Mutating a nanobody against a Haloarculaceae DUF7344 protein

The target is a DUF7344 domain-containing protein from Haloarculaceae: MTGQETRTQPSLDAALTALADRKRRRVLVSLFGSGPESPSPPLHLHELHRVETEPQSFEIDMCHVHLPKLADEGYIQWDRDTGEIARGPRFDELRPLLDCLVENADELSGDVF

The starting nanobody, numbered sequentially rather than by an antibody scheme: QVQLVESGGGLVQAGGSLRLSCAASGSITYIVTMGWYRQAPGKQRELVATIKGNGIINYADSVKGRFTISRDNAKNTVYLQMNSLKPEDTAVYYCRHAAFTGAYFNPYWGQGTQVTVSS

Co-folded model of the target and the binder:
């Protein structure tokens, strides 16, 4: 009982942790789209990589660190066979924070996403 | 490629009105902020008005009560209704959209439209 309760991060702390990396924010904002009523089409990793401005290690880091982290928390579903990335069962927990980031992106630093 | 096209500038007598518009074209996912800036000769570019997709509006003190900003999200277009124009409103007016193209968030600027208010 106590061990499981002490290891469960509050939903806000988990959400803030997921958002504490630019590459993860880019995945999440791409899935966020224009709101909860909008369909989110399947996303592929290559759609997130701007090869002219980002190194080839970007995709390695995404596959080895960031996509697994987001998938393990349930924020995304990632099909390694097809490469498809979609909203996970806990994605809706991120929406209030993503909405804040998106709607204030113009006032934040240029490296938000 | 995102392109912004302003229209509606021109010459008007003091006390008159003009309506500026700026349509954005290209591969835009979502425009967070639409706005207008202006630059008079010999001066720095200054904010005139902004409007966010969530409806938040900001005006420069010098134009409050005289100018009204609005946006049409379906057309990716921002408008500036300028009433009670004064000679000091004479400037090149630039539209600015801060927008997502895919996962990228960038400011985009128009080329500017001249507004001249004669006394």
């Amino acid at each position: 009982m106590t061990g499981q309760e002490t290891r469960t991060q509050p939903s806000l702390d988990a959400a803030l942790t997921a958002l504490a990396d630019r590459k993860r924010r880019r995945v999440l904002v791409s899935l966020f789209g224009s709101g909860p009523e909008s369909p989110s089409p399947p996303l592929h990793l290559h759609e997130l990589h701007r090869v002219e401005t980002e190194p080839q290690s970007f995709e390695i880091d995404m596959c080895h660190v960031h996509l697994p982290k987001l998938a393990d928390e349930g924020y995304i579903q990632w099909d390694r066979d097809t490469g498809e990335i979609a909203r996970g069962p806990r994605f809706d927990e991120l929406r209030p924070l993503l909405d804040c980031l998106v709607e204030n992106a113009d006032e934040l630093s240029g490296d938000v996403f | 490629q995102v392109q912004l096209v302003e229209s509606g500038g021109g010459l008007v007598q003091a006390g008159g009105s003009l309506r500026l518009s700026c349509a954005a074209s290209g591969s835009i996912t979502y425009i967070v902020t639409m706005g207008w800036y202006r630059q008079a000769p010999g001066k720095q570019r200054e904010l005139v008005a902004t409007i966010k997709g969530n409806g938040i509006i900001n005006y420069a003190d010098s134009v409050k009560g005289r100018f009204t900003i609005s946006r049409d999200n379906a057309k990716n277009t921002v408008y500036l209704q300028m009433n009670s124009l004064k000679p000091e409103d004479t400037a090149v007016y630039y539209c600015r959209h801060a927008a997502f193209t895919g996962a990228y968030f960038n400011p985009y600027w128009g080329q500017g439209t001249q507004v001249t208010v004669s006394s």

All structures here are computed, so every effect on binding is a prediction, not a measurement.

Q: The starting nanobody is our first template. What does F105N do in its CDR3 loop?

A: It is predicted to diminish binding sharply. The binder's F105 lies against target A105 and D106, and with asparagine the model finds no reliable binding arrangement. A small polar amide probably cannot cover this stretch of helix as the ring does.

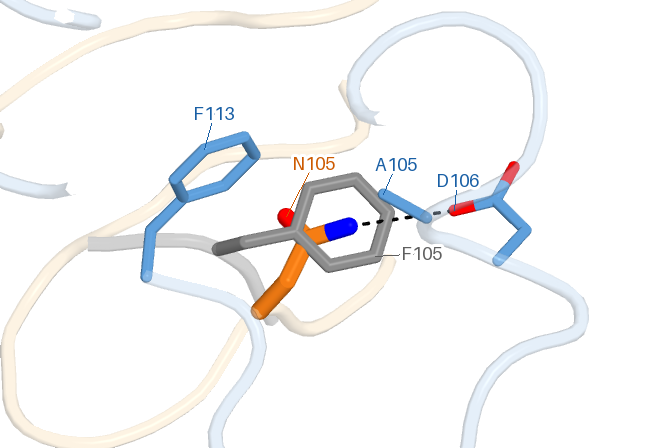
F105N near target A105, D106 and F113, with the old side chain in gray, the new one in orange and target residues in blue. Each close-up shows one of several predicted models, with close polar atoms joined by dashes; the description keeps to bonds found in a majority of the models.

Q: What about K52T, in CDR2?

A: The modelled interaction gets much weaker. Lysine hydrogen-bonds to target N104 and the backbone of E103, and forms a salt bridge with E107. The mutant cannot be placed with any certainty, plausibly because threonine has neither the reach nor the charge for this acidic patch.

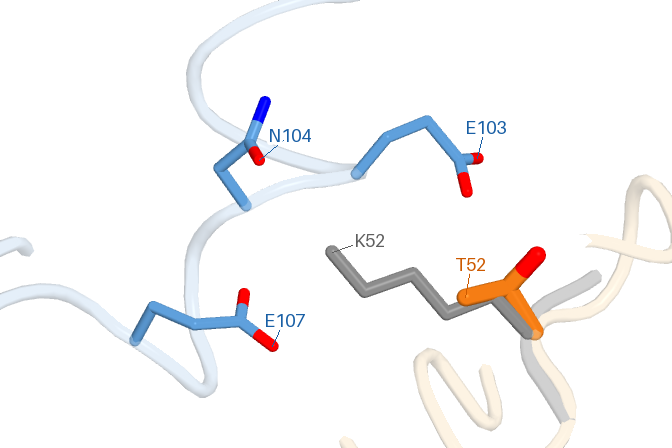
K52T, laid onto the template's pose, with target E103, N104 and E107.

Q: Next door, how does G53E fare?

A: It is expected to hurt badly. The glycine only grazes target E103, and the glutamate version has no dependable pose. Putting a negative charge beside another may cause repulsion, or the loop may need glycine's flexibility.

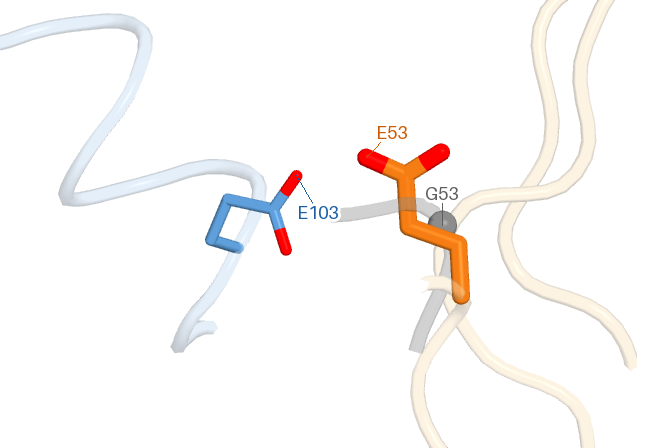
G53E with target E103.

Q: What happens with G102R, in CDR3?

A: This is predicted to boost binding. Glycine makes no lasting contact, whereas arginine rests against target S30, hydrogen-bonds to the P41 backbone and pairs with E47. The binder's Y104 also gains a hydrogen bond to the backbone of target L48, though its N54 leaves target E103. The gain likely comes from occupying unused space. This design becomes the template.

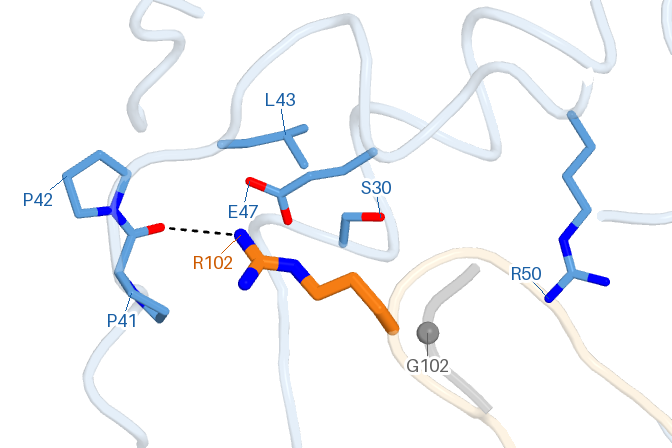
G102R with target S30, P41, P42, L43, E47 and R50.

Q: What if Y30R in CDR1 is combined with Y104F in CDR3?

A: The modelled interaction gets stronger. Arginine keeps tyrosine's contact with target V102 but gives up its hold on E103. Phenylalanine trades a hydrogen bond to the target's L48 backbone for packing against that residue, and stays against R26 and R50. The binder's T29, R102 and A103 also pick up contacts with target S34, P42 and L48, respectively. This design cannot separate the two mutations, and both enter the template.

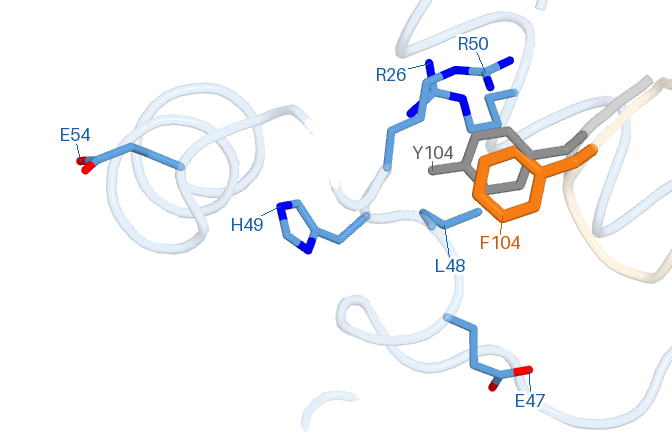
Y104F with target R26, E47, L48, H49, R50 and E54.

Q: How does the CDR3 mutation F100G turn out?

A: It is predicted to be severely damaging. The ring sits among target V29, V102, A105 and F113, and without it no convincing complex emerges. Glycine presumably leaves this hydrophobic patch uncovered and loosens the loop too.

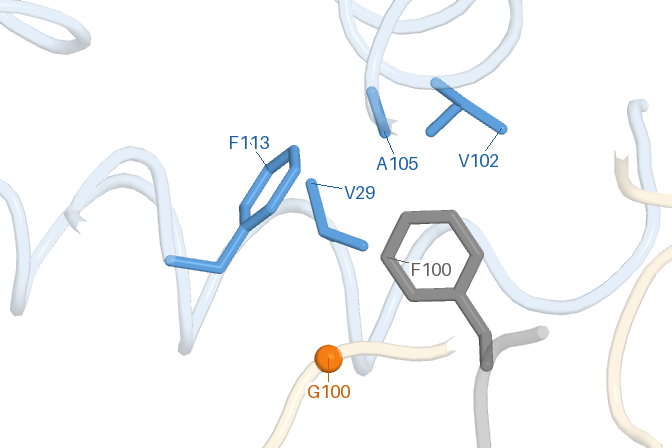
F100G, laid onto the template's pose, with target V29, V102, A105 and F113.

Q: What comes of T29S in CDR1 together with R96K in CDR3?

A: The pair is expected to hurt. Threonine lies against target G33 and S34, while serine only brushes G33. Lysine keeps arginine's salt bridge to target D106, but the binder's T33 and A98 stop packing there, and its R102 loses a backbone hydrogen bond to target S30. Either mutation could be responsible.

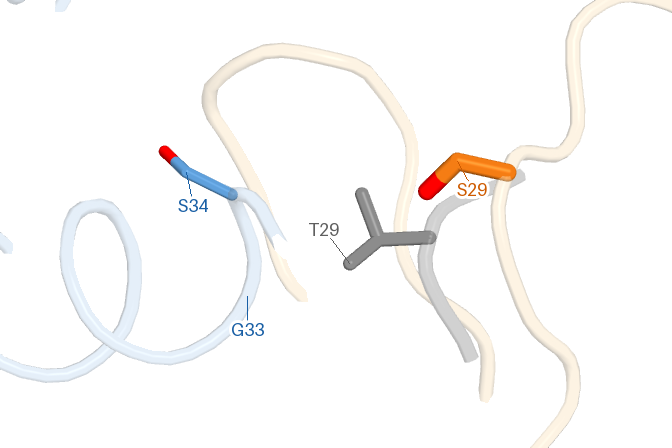
T29S with target G33 and S34.

Q: And T33P, in CDR1?

A: Predicted binding drops steeply. Threonine both touches and hydrogen-bonds to target D106, and the proline mutant yields no trustworthy pose. Proline cannot donate a hydrogen bond, and its rigid ring may also distort the nanobody's backbone.

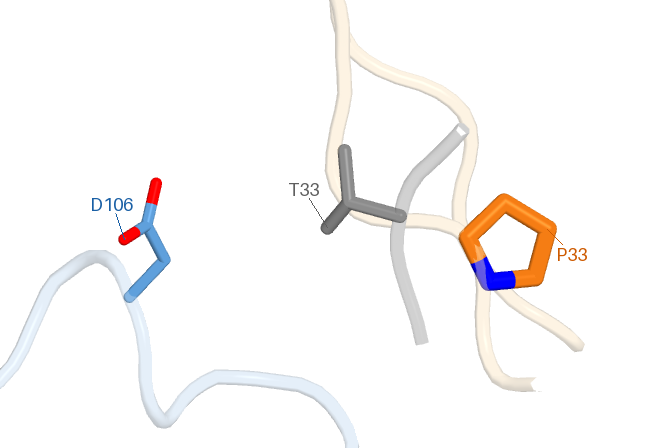
T33P with target D106.

Q: What is the effect of R30K, in CDR1?

A: It is predicted to be tolerated, with no real gain. Lysine meets target V102 as arginine does and adds a salt bridge with E103. Exposed charge pairs compete with water, which may be why this one adds so little. The template keeps arginine.

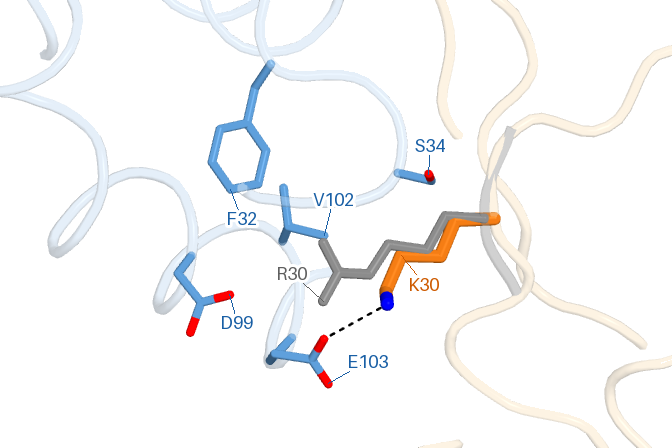
R30K with target F32, S34, D99, V102 and E103.

Q: What does R96L do?

A: It is predicted to diminish binding. Leucine loses the salt bridge to target D106 and finds no stable partner. The binder's K52 pairs with that aspartate instead and its A103 gains contacts, but its T33 and A98 no longer nestle against the aspartate, and its T29 leaves target S34. A hydrophobic side chain seems a poor match for this acidic spot.

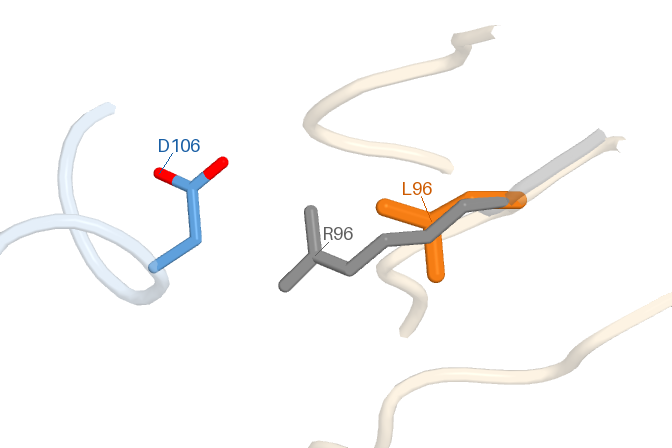
R96L with target D106.

Q: How about T29Q with R102E?

A: The modelled interaction gets weaker. Glutamine only skims target S34, where threonine sits against both G33 and S34. Glutamate keeps none of arginine's contacts with target S30, P41, P42, L43 and E47. The nanobody shifts, gaining some contacts but losing the hydrogen bond from its T33 to target D106. Repulsion from target E47 is a reasonable suspect, though T29Q may share the blame.

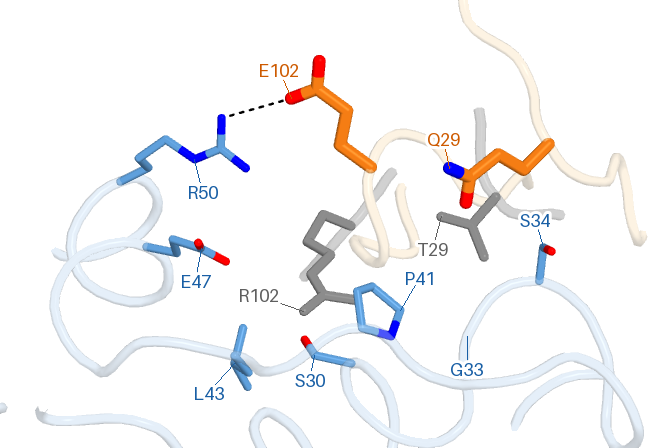
R102E and T29Q with target S30, G33, S34, P41, L43, E47 and R50.

Q: What happens with F104M?

A: Predicted binding stays about level, and the template is unchanged. Phenylalanine lies against target R26, L48 and R50, whereas methionine makes only a glancing contact with V51. The contacts do not explain why that loss costs so little.

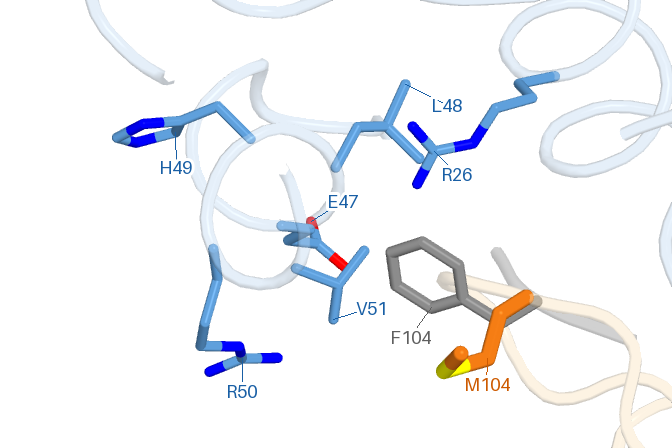
F104M with target R26, E47, L48, H49, R50 and V51.

Q: How does R102L compare?

A: It is predicted to be tolerated. Arginine's hydrogen bonds and its salt bridge to target E47 disappear, but leucine settles against target S30, L43, E47 and L48. The binder's R30 gains a salt bridge with target E103, and its A103 moves from target L48 to R26. Good packing can apparently stand in for the polar network, so positive charge looks optional here. Arginine stays in the template.

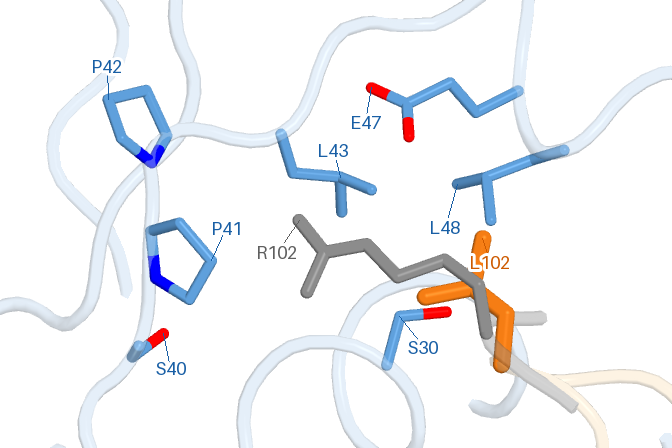
R102L with target S30, S40, P41, P42, L43, E47 and L48.

Q: What about N106D, further along CDR3?

A: This is predicted to be advantageous. The binder's asparagine has no consistent partner, while aspartate forms a salt bridge with target R50. The two side chains are nearly the same shape, so the added charge is the likely cause. N106D joins the template.

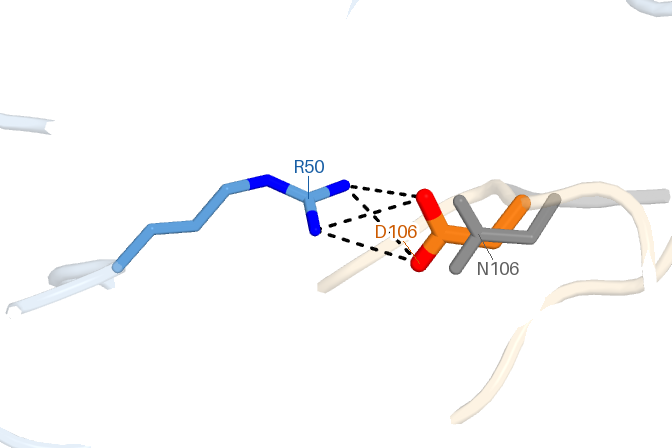
N106D with target R50.

Q: What does R96H do to this template?

A: It is expected to hurt. The salt bridge to target D106 becomes a hydrogen bond. The binder's V32 gains contact with target E103, but its T33 and A98 again lose their packing against the aspartate, and its T29 leaves target S34. Histidine, shorter and mostly neutral, seems an incomplete substitute.

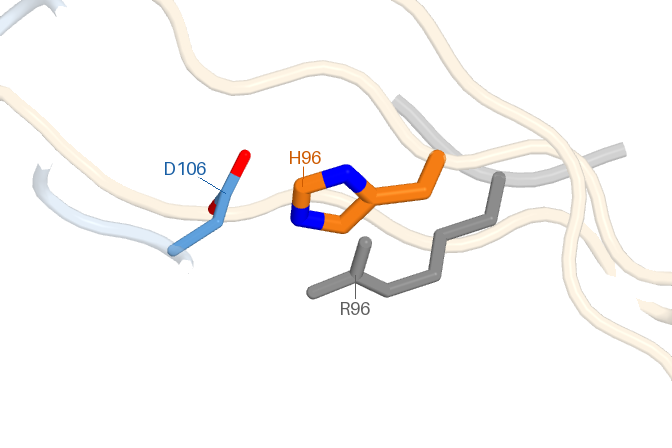
R96H with target D106.

Q: What if R30Y restores the original tyrosine?

A: The modelled interaction is essentially unchanged, so arginine stays. In this template it touches target V102 and pairs with D99. Tyrosine drops that salt bridge but lies against target V102 and E103, hydrogen-bonding to the latter, and the binder's V32 also reaches V102. This suggests that Y104F drove the earlier paired gain, although the template has since acquired N106D.

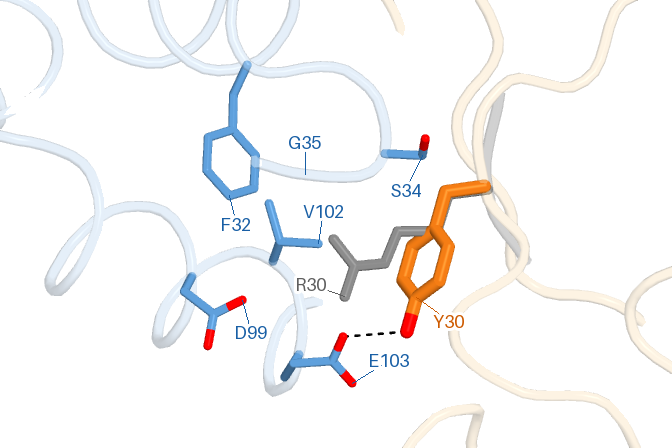
R30Y with target F32, S34, G35, D99, V102 and E103.

Q: How does R96T fare?

A: It is predicted to be damaging. Threonine holds no contact with the target, and the binder's K52 takes over the salt bridge to target D106. As in every design that changes position 96, the binder's T33 and A98 stop packing against that aspartate. Arginine may therefore help seat these residues as well as supply a charge.

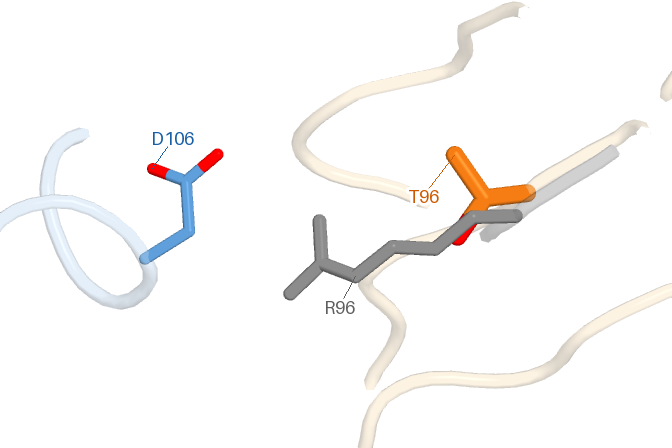
R96T with target D106.

Q: What is the result of A103Q, in CDR3?

A: Predicted binding falls a long way. Alanine tucks against target L48, while glutamine reaches S30, S40 and P41 and hydrogen-bonds to each. The nanobody shifts, and despite some new packing, its T29 leaves target G33, its R30 leaves V102 and its T33 loses the hydrogen bond to target D106. The larger side chain appears to win local contacts by displacing the rest of the interface.

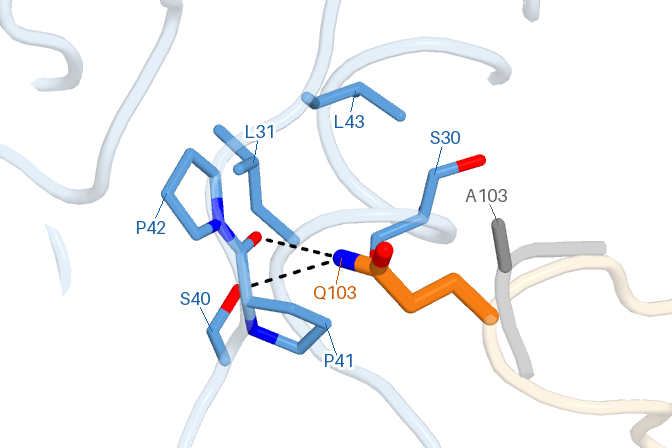
A103Q, with the template laid onto the new pose, beside target S30, L31, S40, P41, P42 and L43.

Q: What do T33N and R102W do together?

A: They are predicted to diminish binding. Asparagine gives up threonine's hold on target D106 and hydrogen-bonds to the E103 backbone instead. Tryptophan touches target L43 and E47 but lacks arginine's polar contacts. The binder's V32 and G53 gain contacts, while its T29 and R30 lose packing. Since leucine manages without those polar contacts, tryptophan's bulk or the change at position 33 is the likelier cause, but this design cannot say which.

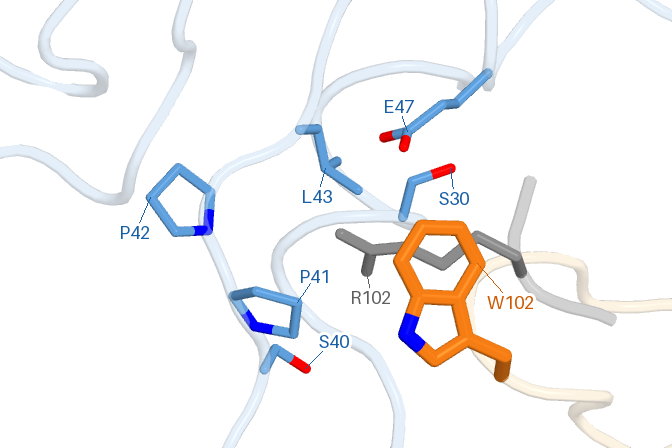
R102W with target S30, S40, P41, P42, L43 and E47.

The best design is the template carrying Y30R, G102R, Y104F and N106D. It is predicted to bind far better than the starting nanobody, and its interface is modelled with confidence.

Its sequence is: QVQLVESGGGLVQAGGSLRLSCAASGSITRIVTMGWYRQAPGKQRELVATIKGNGIINYADSVKGRFTISRDNAKNTVYLQMNSLKPEDTAVYYCRHAAFTRAFFDPYWGQGTQVTVSS

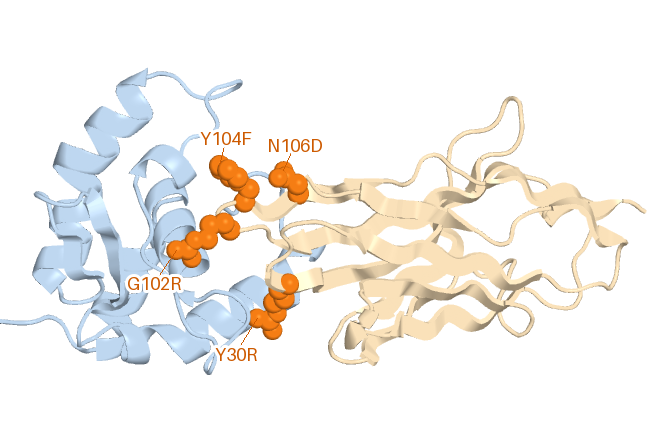
The final complex, with the target in pale blue, the binder in pale orange and side chains that differ from the start as orange spheres.

So what does this target want? The predictions favor aromatic rings at binder positions 100 and 105, with F100 in the hydrophobic patch of target V29, V102, A105 and F113, and F105 over target A105 and D106. They also favor matching the target's acidic helix: lysine at 52 for target E107, and arginine at 96 and threonine at 33 for target D106.

Around that core, the models prefer a filled position 102, where arginine and leucine do about equally well, and an aspartate at 106 facing target R50. Position 30 accepts arginine, lysine or tyrosine, and position 104 accepts phenylalanine or methionine. Threonine is the safest choice at 29, though its replacements are only tested in pairs.

The predictions argue against stripping away the rings at 100 and 105, replacing K52 or R96, putting proline at 33, or swapping the small G53 and A103 for long polar side chains. Glutamate and tryptophan at 102 are doubtful too, with the same caveat about pairs. New contacts are expected to help most when they leave the existing interface in place.